Side-chain replacements in a minibinder against a phage tail assembly protein

The target was a phage tail assembly protein, or possibly one domain of it: MANEVSGAAGATSTSRVFELERPFEYRGARYHSLTAREPKVRDLREFLKNVDRDSIAAMEKVLSNLTEVDEKIIAEMSIPDFAVMKKWFEGFLKPMISDSED

The starting design was a minibinder of 81 residues: LNMREILKLLLRESRALLAELSDLAANGAGVSDESRQAYRDVTEIVGAGEKESRVDQPLLTKVVAAYRQIVAAVEETEAAN

Computed backbone of the complex, before any changes:
Amino acid sequence: MANEVSGAAGATSTSRVFELERPFEYRGARYHSLTAREPKVRDLREFLKNVDRDSIAAMEKVLSNLTEVDEKIIAEMSIPDFAVMKKWFEGFLKPMISDSED
Amino acid sequence: LNMREILKLLLRESRALLAELSDLAANGAGVSDESRQAYRDVTEIVGAGEKESRVDQPLLTKVVAAYRQIVAAVEETEAAN
């Protein structure tokens, strides 16, 4: 039986569970879902500090922090599952961009 | 997010941090000479970036470097006070 891992600091009203369309294994553990806390300003700050080099890597790092699983684990996600989480994170940023749009 | 959207967000957040450092100083926080220089340098870079009609990688890299500088200045000033 593979170890099931859910990266969660604990379910709160601000946390979101992402059920994976394509569960995966990494180093003997099987991942069916990831739980991410709602982003804060510090999470945006970390993303922006690194966005000039590799935007995918910057996204992997922020999702790693939000889910409390290693970046290497995030890197094993299917592209569709990664895109769902990426879109969710970007949803918090888009109002900030829209407010400054001319 | 495309490069233009990322740049807009970086410029907005840099402006917010410049204002935060200014507010800290106005409320009596000690601001190091290094952080004061960062404020001036970042203000110039952000102002130039806001006026650019074209967005490219060199501009993005320059603005990210400025963003790192003002983040560091605010964190240093907050930690010292």

The site lay mainly on two helical stretches of the target. One presented the nonpolar L44, L48 and V51 among the charged R45, K49, D52 and R53, and the other presented L93, M96 and I97 beside E90 and K94. The binder's N-terminal residue and first helix together reached both stretches, while its third helix ran along the one bearing R45 to D52.

All structures and binding outcomes described here were computed, and none was measured. Each variant made one replacement in the incumbent, the best design up to that point, and was compared with it.

The replacement L9G changed a leucine in the binder's first helix that touched target L44, L48, L93, M96 and I97. It was predicted to be damaging, and the starting design remained the incumbent. The variant could not be placed reliably on the target. Glycine probably removed a nonpolar link between the two target stretches, and its flexibility may also have loosened the binder's helix.

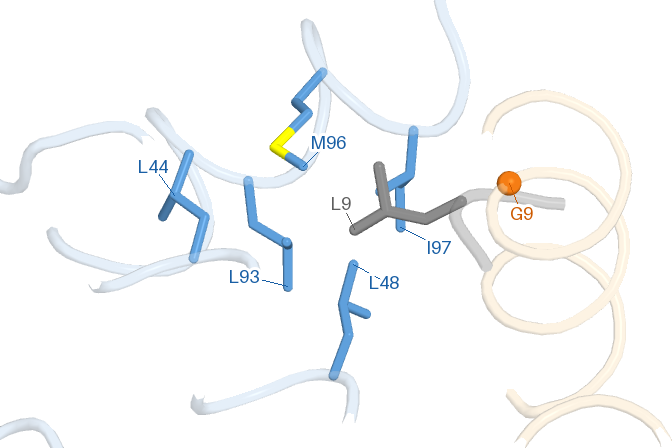
L9G with target L44, L48, L93, M96 and I97, in close-up colours of gray for the old side chain, orange for the new and blue for the target. These views use one predicted model apiece and draw its polar contacts as dashes; the discussion ignores those that don't recur across predictions.

E5D shortened a first-helix glutamate that rested against target I97. The change was predicted to be neutral and was not kept. Aspartate still reached I97 and carried the same charge, which suggested that the extra methylene group of glutamate contributed little.

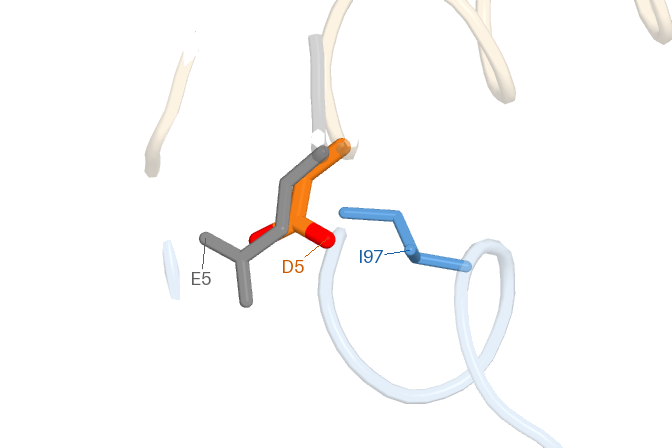
E5D beside target I97.

At the binder's N-terminus, L1Y replaced a loop leucine that lay against target E90, L93, K94 and I97 and made a backbone hydrogen bond to E90. It was predicted to diminish binding greatly and was set aside. No dependable arrangement of the complex emerged. A broad, rigid ring with a polar tip may have fitted poorly where the branched aliphatic chain had been.

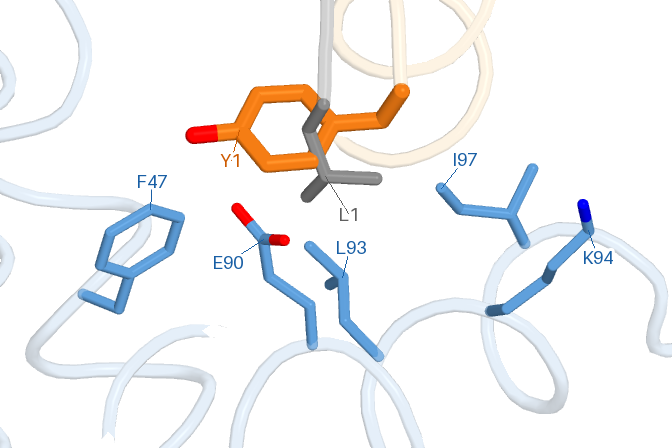
L1Y with target F47, E90, L93, K94 and I97.

In the third helix, L60S put a small polar residue in place of a leucine that touched target D52. The predicted effect was deleterious, so leucine stayed. Serine kept no stable contact with the target. Binder Q57 also lost its hydrogen bond to the D52 backbone, and binder V64 its contact with target K49, suggesting that the leucine had helped seat this part of the helix.

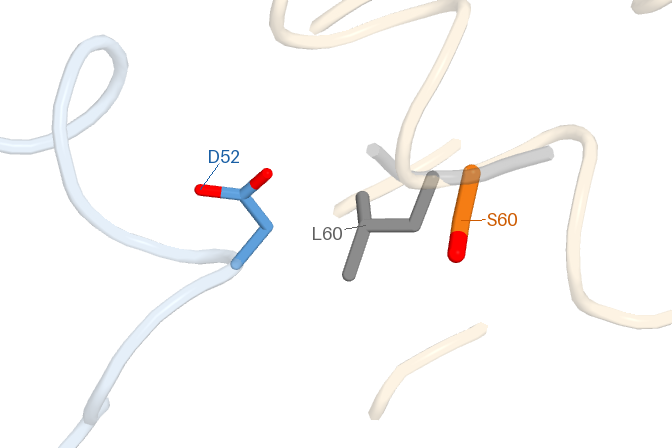
L60S near target D52.

R68T replaced a third-helix arginine that lay along target K49, hydrogen-bonded to its backbone and formed a salt bridge with target D52, while sitting near the like charge of target R53. It was predicted to be tolerated, without gain, and was not adopted. Threonine retained only the packing against K49. Elsewhere, binder T61 gained a hydrogen bond to D52 and binder L9 lost contact with target L44. The new bond and relief from repulsion by R53 may have offset the losses.

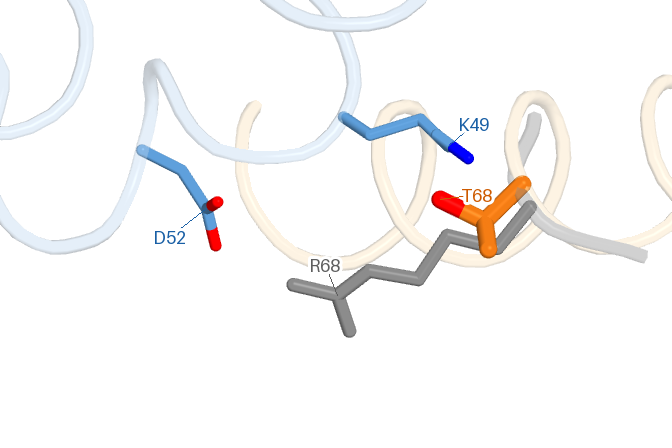
R68T with target K49 and D52.

E5F exchanged the binder glutamate beside target I97 for an aromatic residue. The variant was predicted to be neutral, and the incumbent stood. Phenylalanine spread across target L93, K94 and I97, and binder R12 gained a hydrogen bond to target S100. The contacts did not explain why this broader footprint brought no advantage.

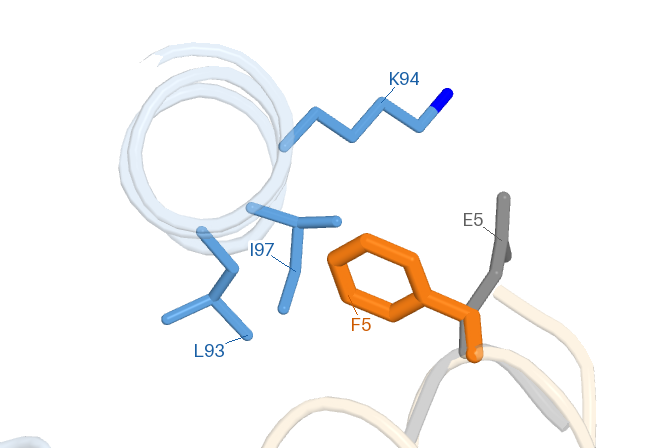
E5F with target L93, K94 and I97.

R68Y substituted tyrosine for the binder arginine that engaged target K49 and D52. This was predicted to diminish binding, and arginine was retained. The modelled complex was too uncertain for contacts to be assigned. Since threonine had been tolerated without the salt bridge, the bulk and rigidity of the ring were a likelier cause than the loss of charge.

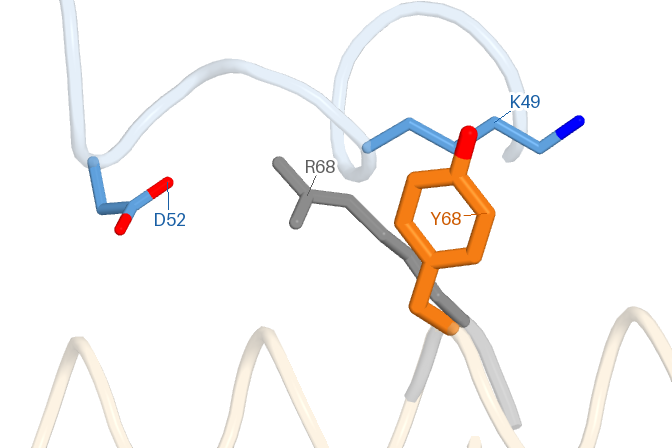
R68Y with target K49 and D52.

L1E introduced a carboxylate where the binder's terminal leucine met target E90, L93, K94 and I97. It was predicted to be severely damaging and was dropped. No reliable binding geometry was obtained, but a negative charge would plausibly be repelled by E90 and poorly solvated beside L93 and I97. Taken with L1Y, the result pointed to a preference for a nonpolar side chain of moderate size.

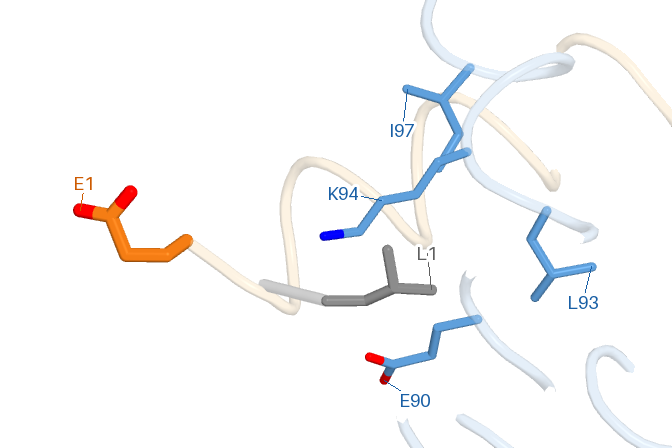
The L1E variant laid onto the earlier design's pose, with target E90, L93, K94 and I97.

Y67F removed the hydroxyl from a third-helix tyrosine that lay against target R45, L48 and K49. The replacement was predicted to boost binding greatly, and this variant became the incumbent. Phenylalanine kept the same partners, while in the binder's first helix E13 gained a salt bridge with R45 and L17 came to rest against that arginine. The hydroxyl had probably been costly to bury, or had kept R45 from settling against the first helix.

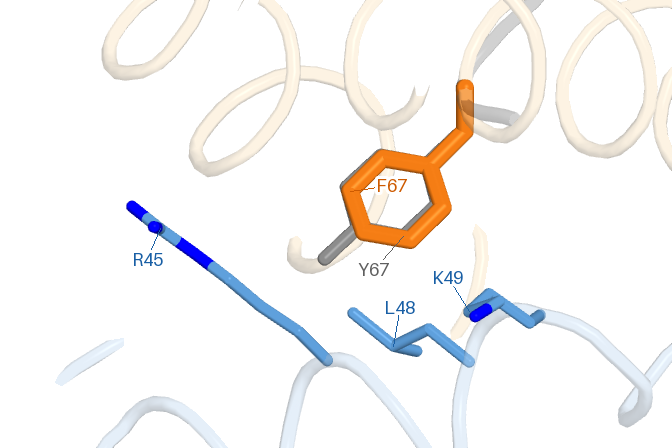
Y67F with target R45, L48 and K49.

On the design now carrying F67, L10Y enlarged a first-helix leucine that contacted target L48. It was predicted to be deleterious and was not retained. Tyrosine touched target L48 and V51 and hydrogen-bonded to target D52 and the L48 backbone. However, binder Q57 lost its bond to the D52 backbone, and binder V64 and F67 lost contact with target K49 and R45, respectively. The ring seemed to gain its contacts at the expense of the third helix.

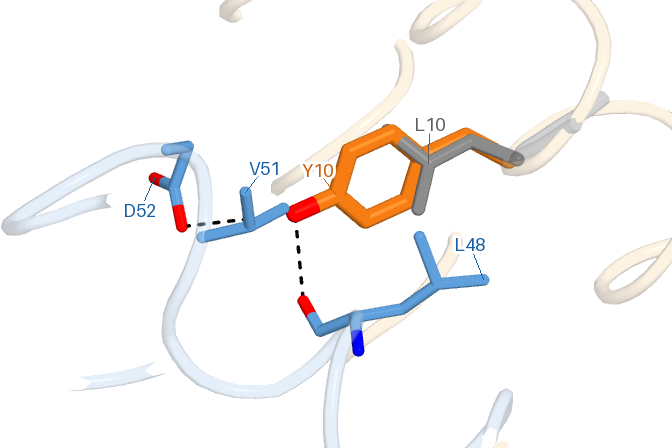
L10Y with target L48, V51 and D52.

P58E replaced a third-helix proline that had no persistent contact with the target. The prediction was neutral, and proline was left in place. Glutamate likewise found no steady partner, consistent with a position outside the interface.

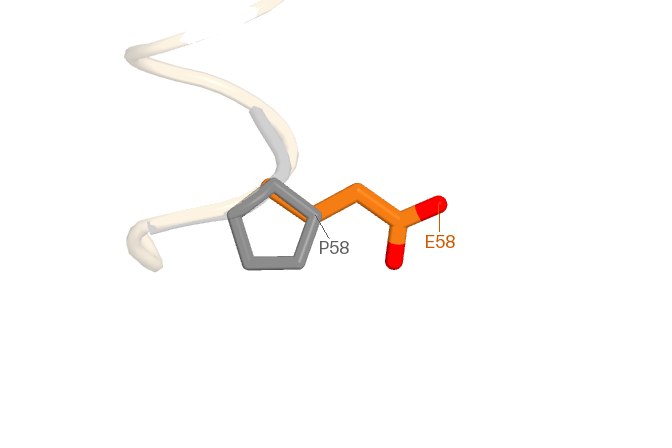
P58E, with no target residue close enough to be drawn.

R68W put tryptophan at binder position 68, where the incumbent's arginine lay against target K49 and hydrogen-bonded to its backbone. Predicted binding was sharply diminished, and the variant was discarded. Tryptophan preserved both interactions, and binder T61 gained a hydrogen bond to target D52, so the contacts alone did not account for the result. The trend from threonine through tyrosine to tryptophan suggested that large rings suited this charged patch poorly.

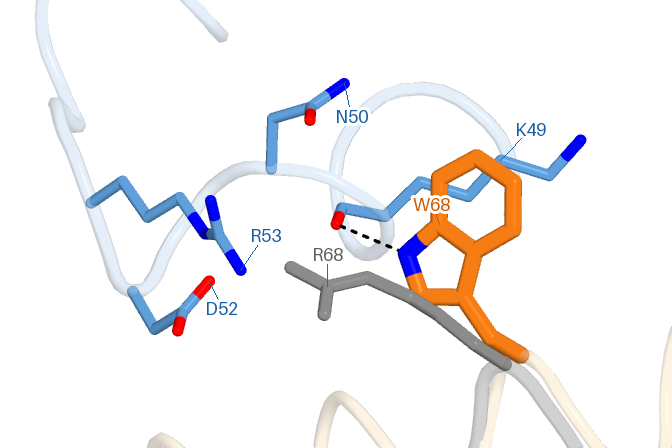
R68W with target K49, N50, D52 and R53.

L10F exchanged the binder leucine on target L48 for a ring with no hydroxyl. It was predicted to be highly deleterious, leaving the incumbent unchanged. The variant's position on the target was uncertain. Both aromatic residues had now fared worse than leucine, which implied limited room, and tyrosine's hydrogen bonds may have repaid part of a cost that phenylalanine bore in full.

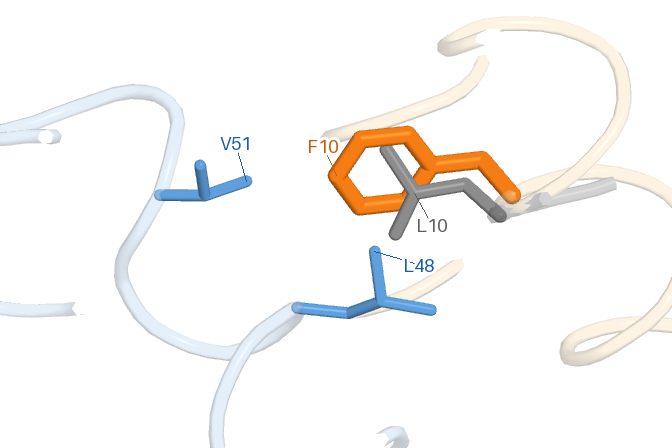
L10F with target L48 and V51.

V71L lengthened a third-helix valine that had touched target R45 in the starting design but had no stable target contact in the incumbent. The change was predicted to be advantageous and was carried forward with F67. Leucine reached target K49, binder R12 gained a salt bridge with target D99, and binder V64 lost its contact with K49. The longer side chain probably spanned a gap to the aliphatic part of the lysine, and leucine's greater helix propensity may also have helped.

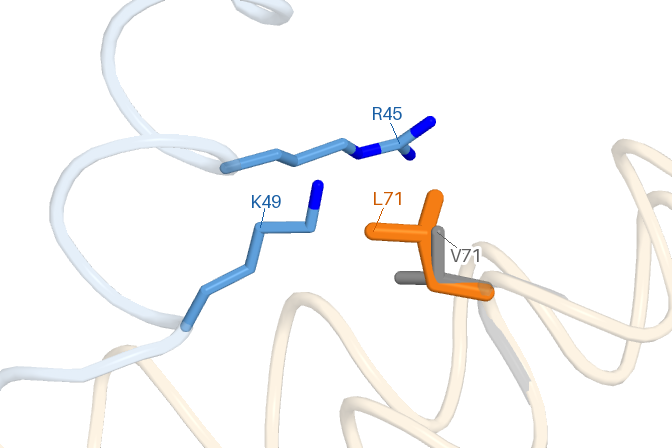
V71L with target R45 and K49.

With L71 in place, F67Y restored the hydroxyl to the binder ring that touched target R45, L48 and K49. It was predicted to be strongly damaging, and phenylalanine stayed. Tyrosine still lay against L48 and K49, but traded its packing on R45 for a hydrogen bond to that residue's backbone, and the salt bridge from binder E13 to R45 disappeared. This mirrored Y67F and supported the inference that the hydroxyl disturbed the arrangement around R45, even when it found a bonding partner.

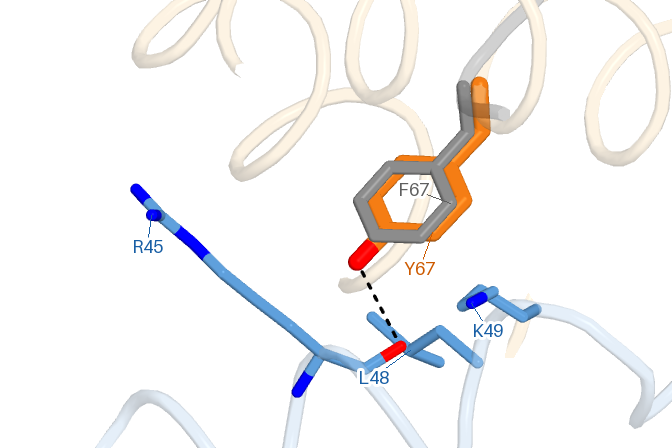
F67Y with target R45, L48 and K49.

V64G removed the side chain of a third-helix valine that now touched only target D52. It was predicted to be beneficial, and G64 joined F67 and L71 in a new incumbent. Glycine only grazed D52, but binder L1 gained contact with target F47 and binder R68 with target R53, while the salt bridge from binder R12 to target D99 was lost. Removing the branched side chain may have let the helices settle closer, outweighing the usual cost of glycine in a helix.

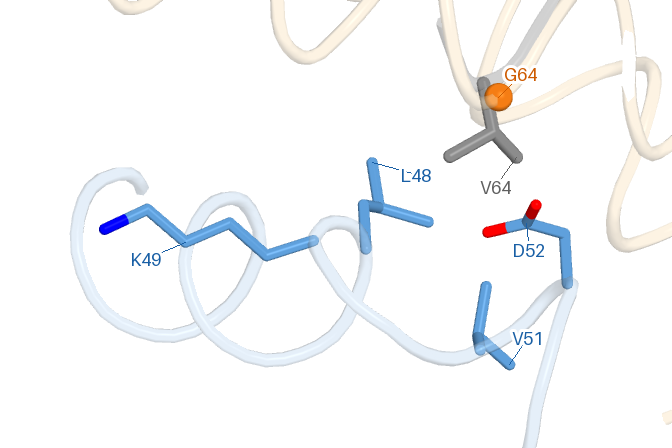
V64G with target L48, K49, V51 and D52.

G64Y placed a large ring where the binder's glycine had just brushed target D52. The replacement was predicted to diminish binding greatly and was not kept. Tyrosine lay against target K49 and D52 and hydrogen-bonded to the K49 backbone, but binder L1 lost its contacts with target F47 and E90, including the backbone hydrogen bond. Bulk at position 64 probably shifted the binder enough to disturb its N-terminus.

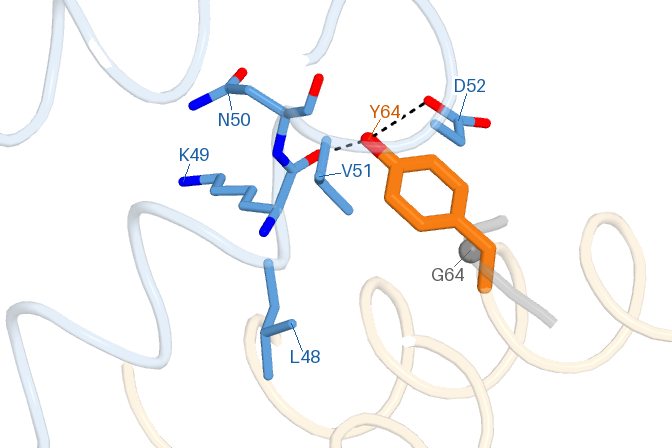
G64Y with target L48, K49, N50, V51 and D52.

The best design overall carried V64G, Y67F and V71L, a combination predicted to be strongly advantageous over the start, and its interface was modelled with confidence. Its sequence was: LNMREILKLLLRESRALLAELSDLAANGAGVSDESRQAYRDVTEIVGAGEKESRVDQPLLTKVGAAFRQILAAVEETEAAN

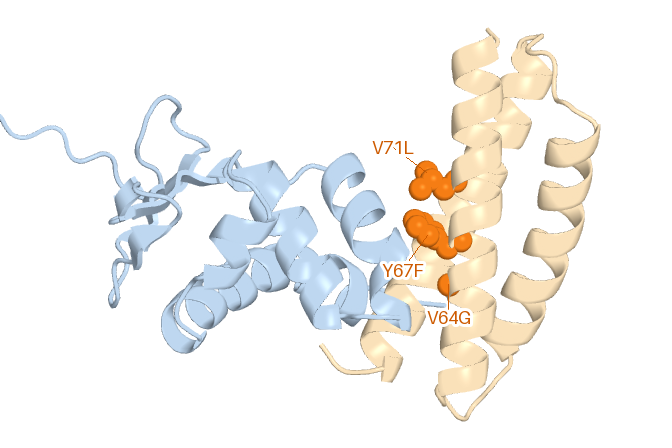
The whole final complex, with the target in pale blue, the binder in pale orange and the replacements V64G, Y67F and V71L as orange spheres.

The predictions favored a binder that met the target's nonpolar surface with aliphatic side chains of leucine's size. In the final complex, binder L1 lay against target F47 and E90, L9 against target L48, L93 and I97, and L10 against target L48. On the third helix they favored leucine at 60 beside target D52, glycine at 64, and leucine at 71 to reach target K49. The largest predicted gain came from phenylalanine at 67, over target R45, L48 and K49. In the final design R45 also touched binder L17 and formed salt bridges with binder E13 and E20, although those three positions were never varied.

Binder positions 5 and 58 were indifferent to the replacements tried, and 68 accepted arginine or threonine. The predictions disfavored the aromatic residues tried at 1, 10, 64 and 68, a negative charge at 1, a ring hydroxyl at 67, and the shortening of leucine to glycine at 9 or serine at 60. Across this site, they favored side chains that appeared to let both binder helices sit against the target over larger ones that added local contacts or hydrogen bonds.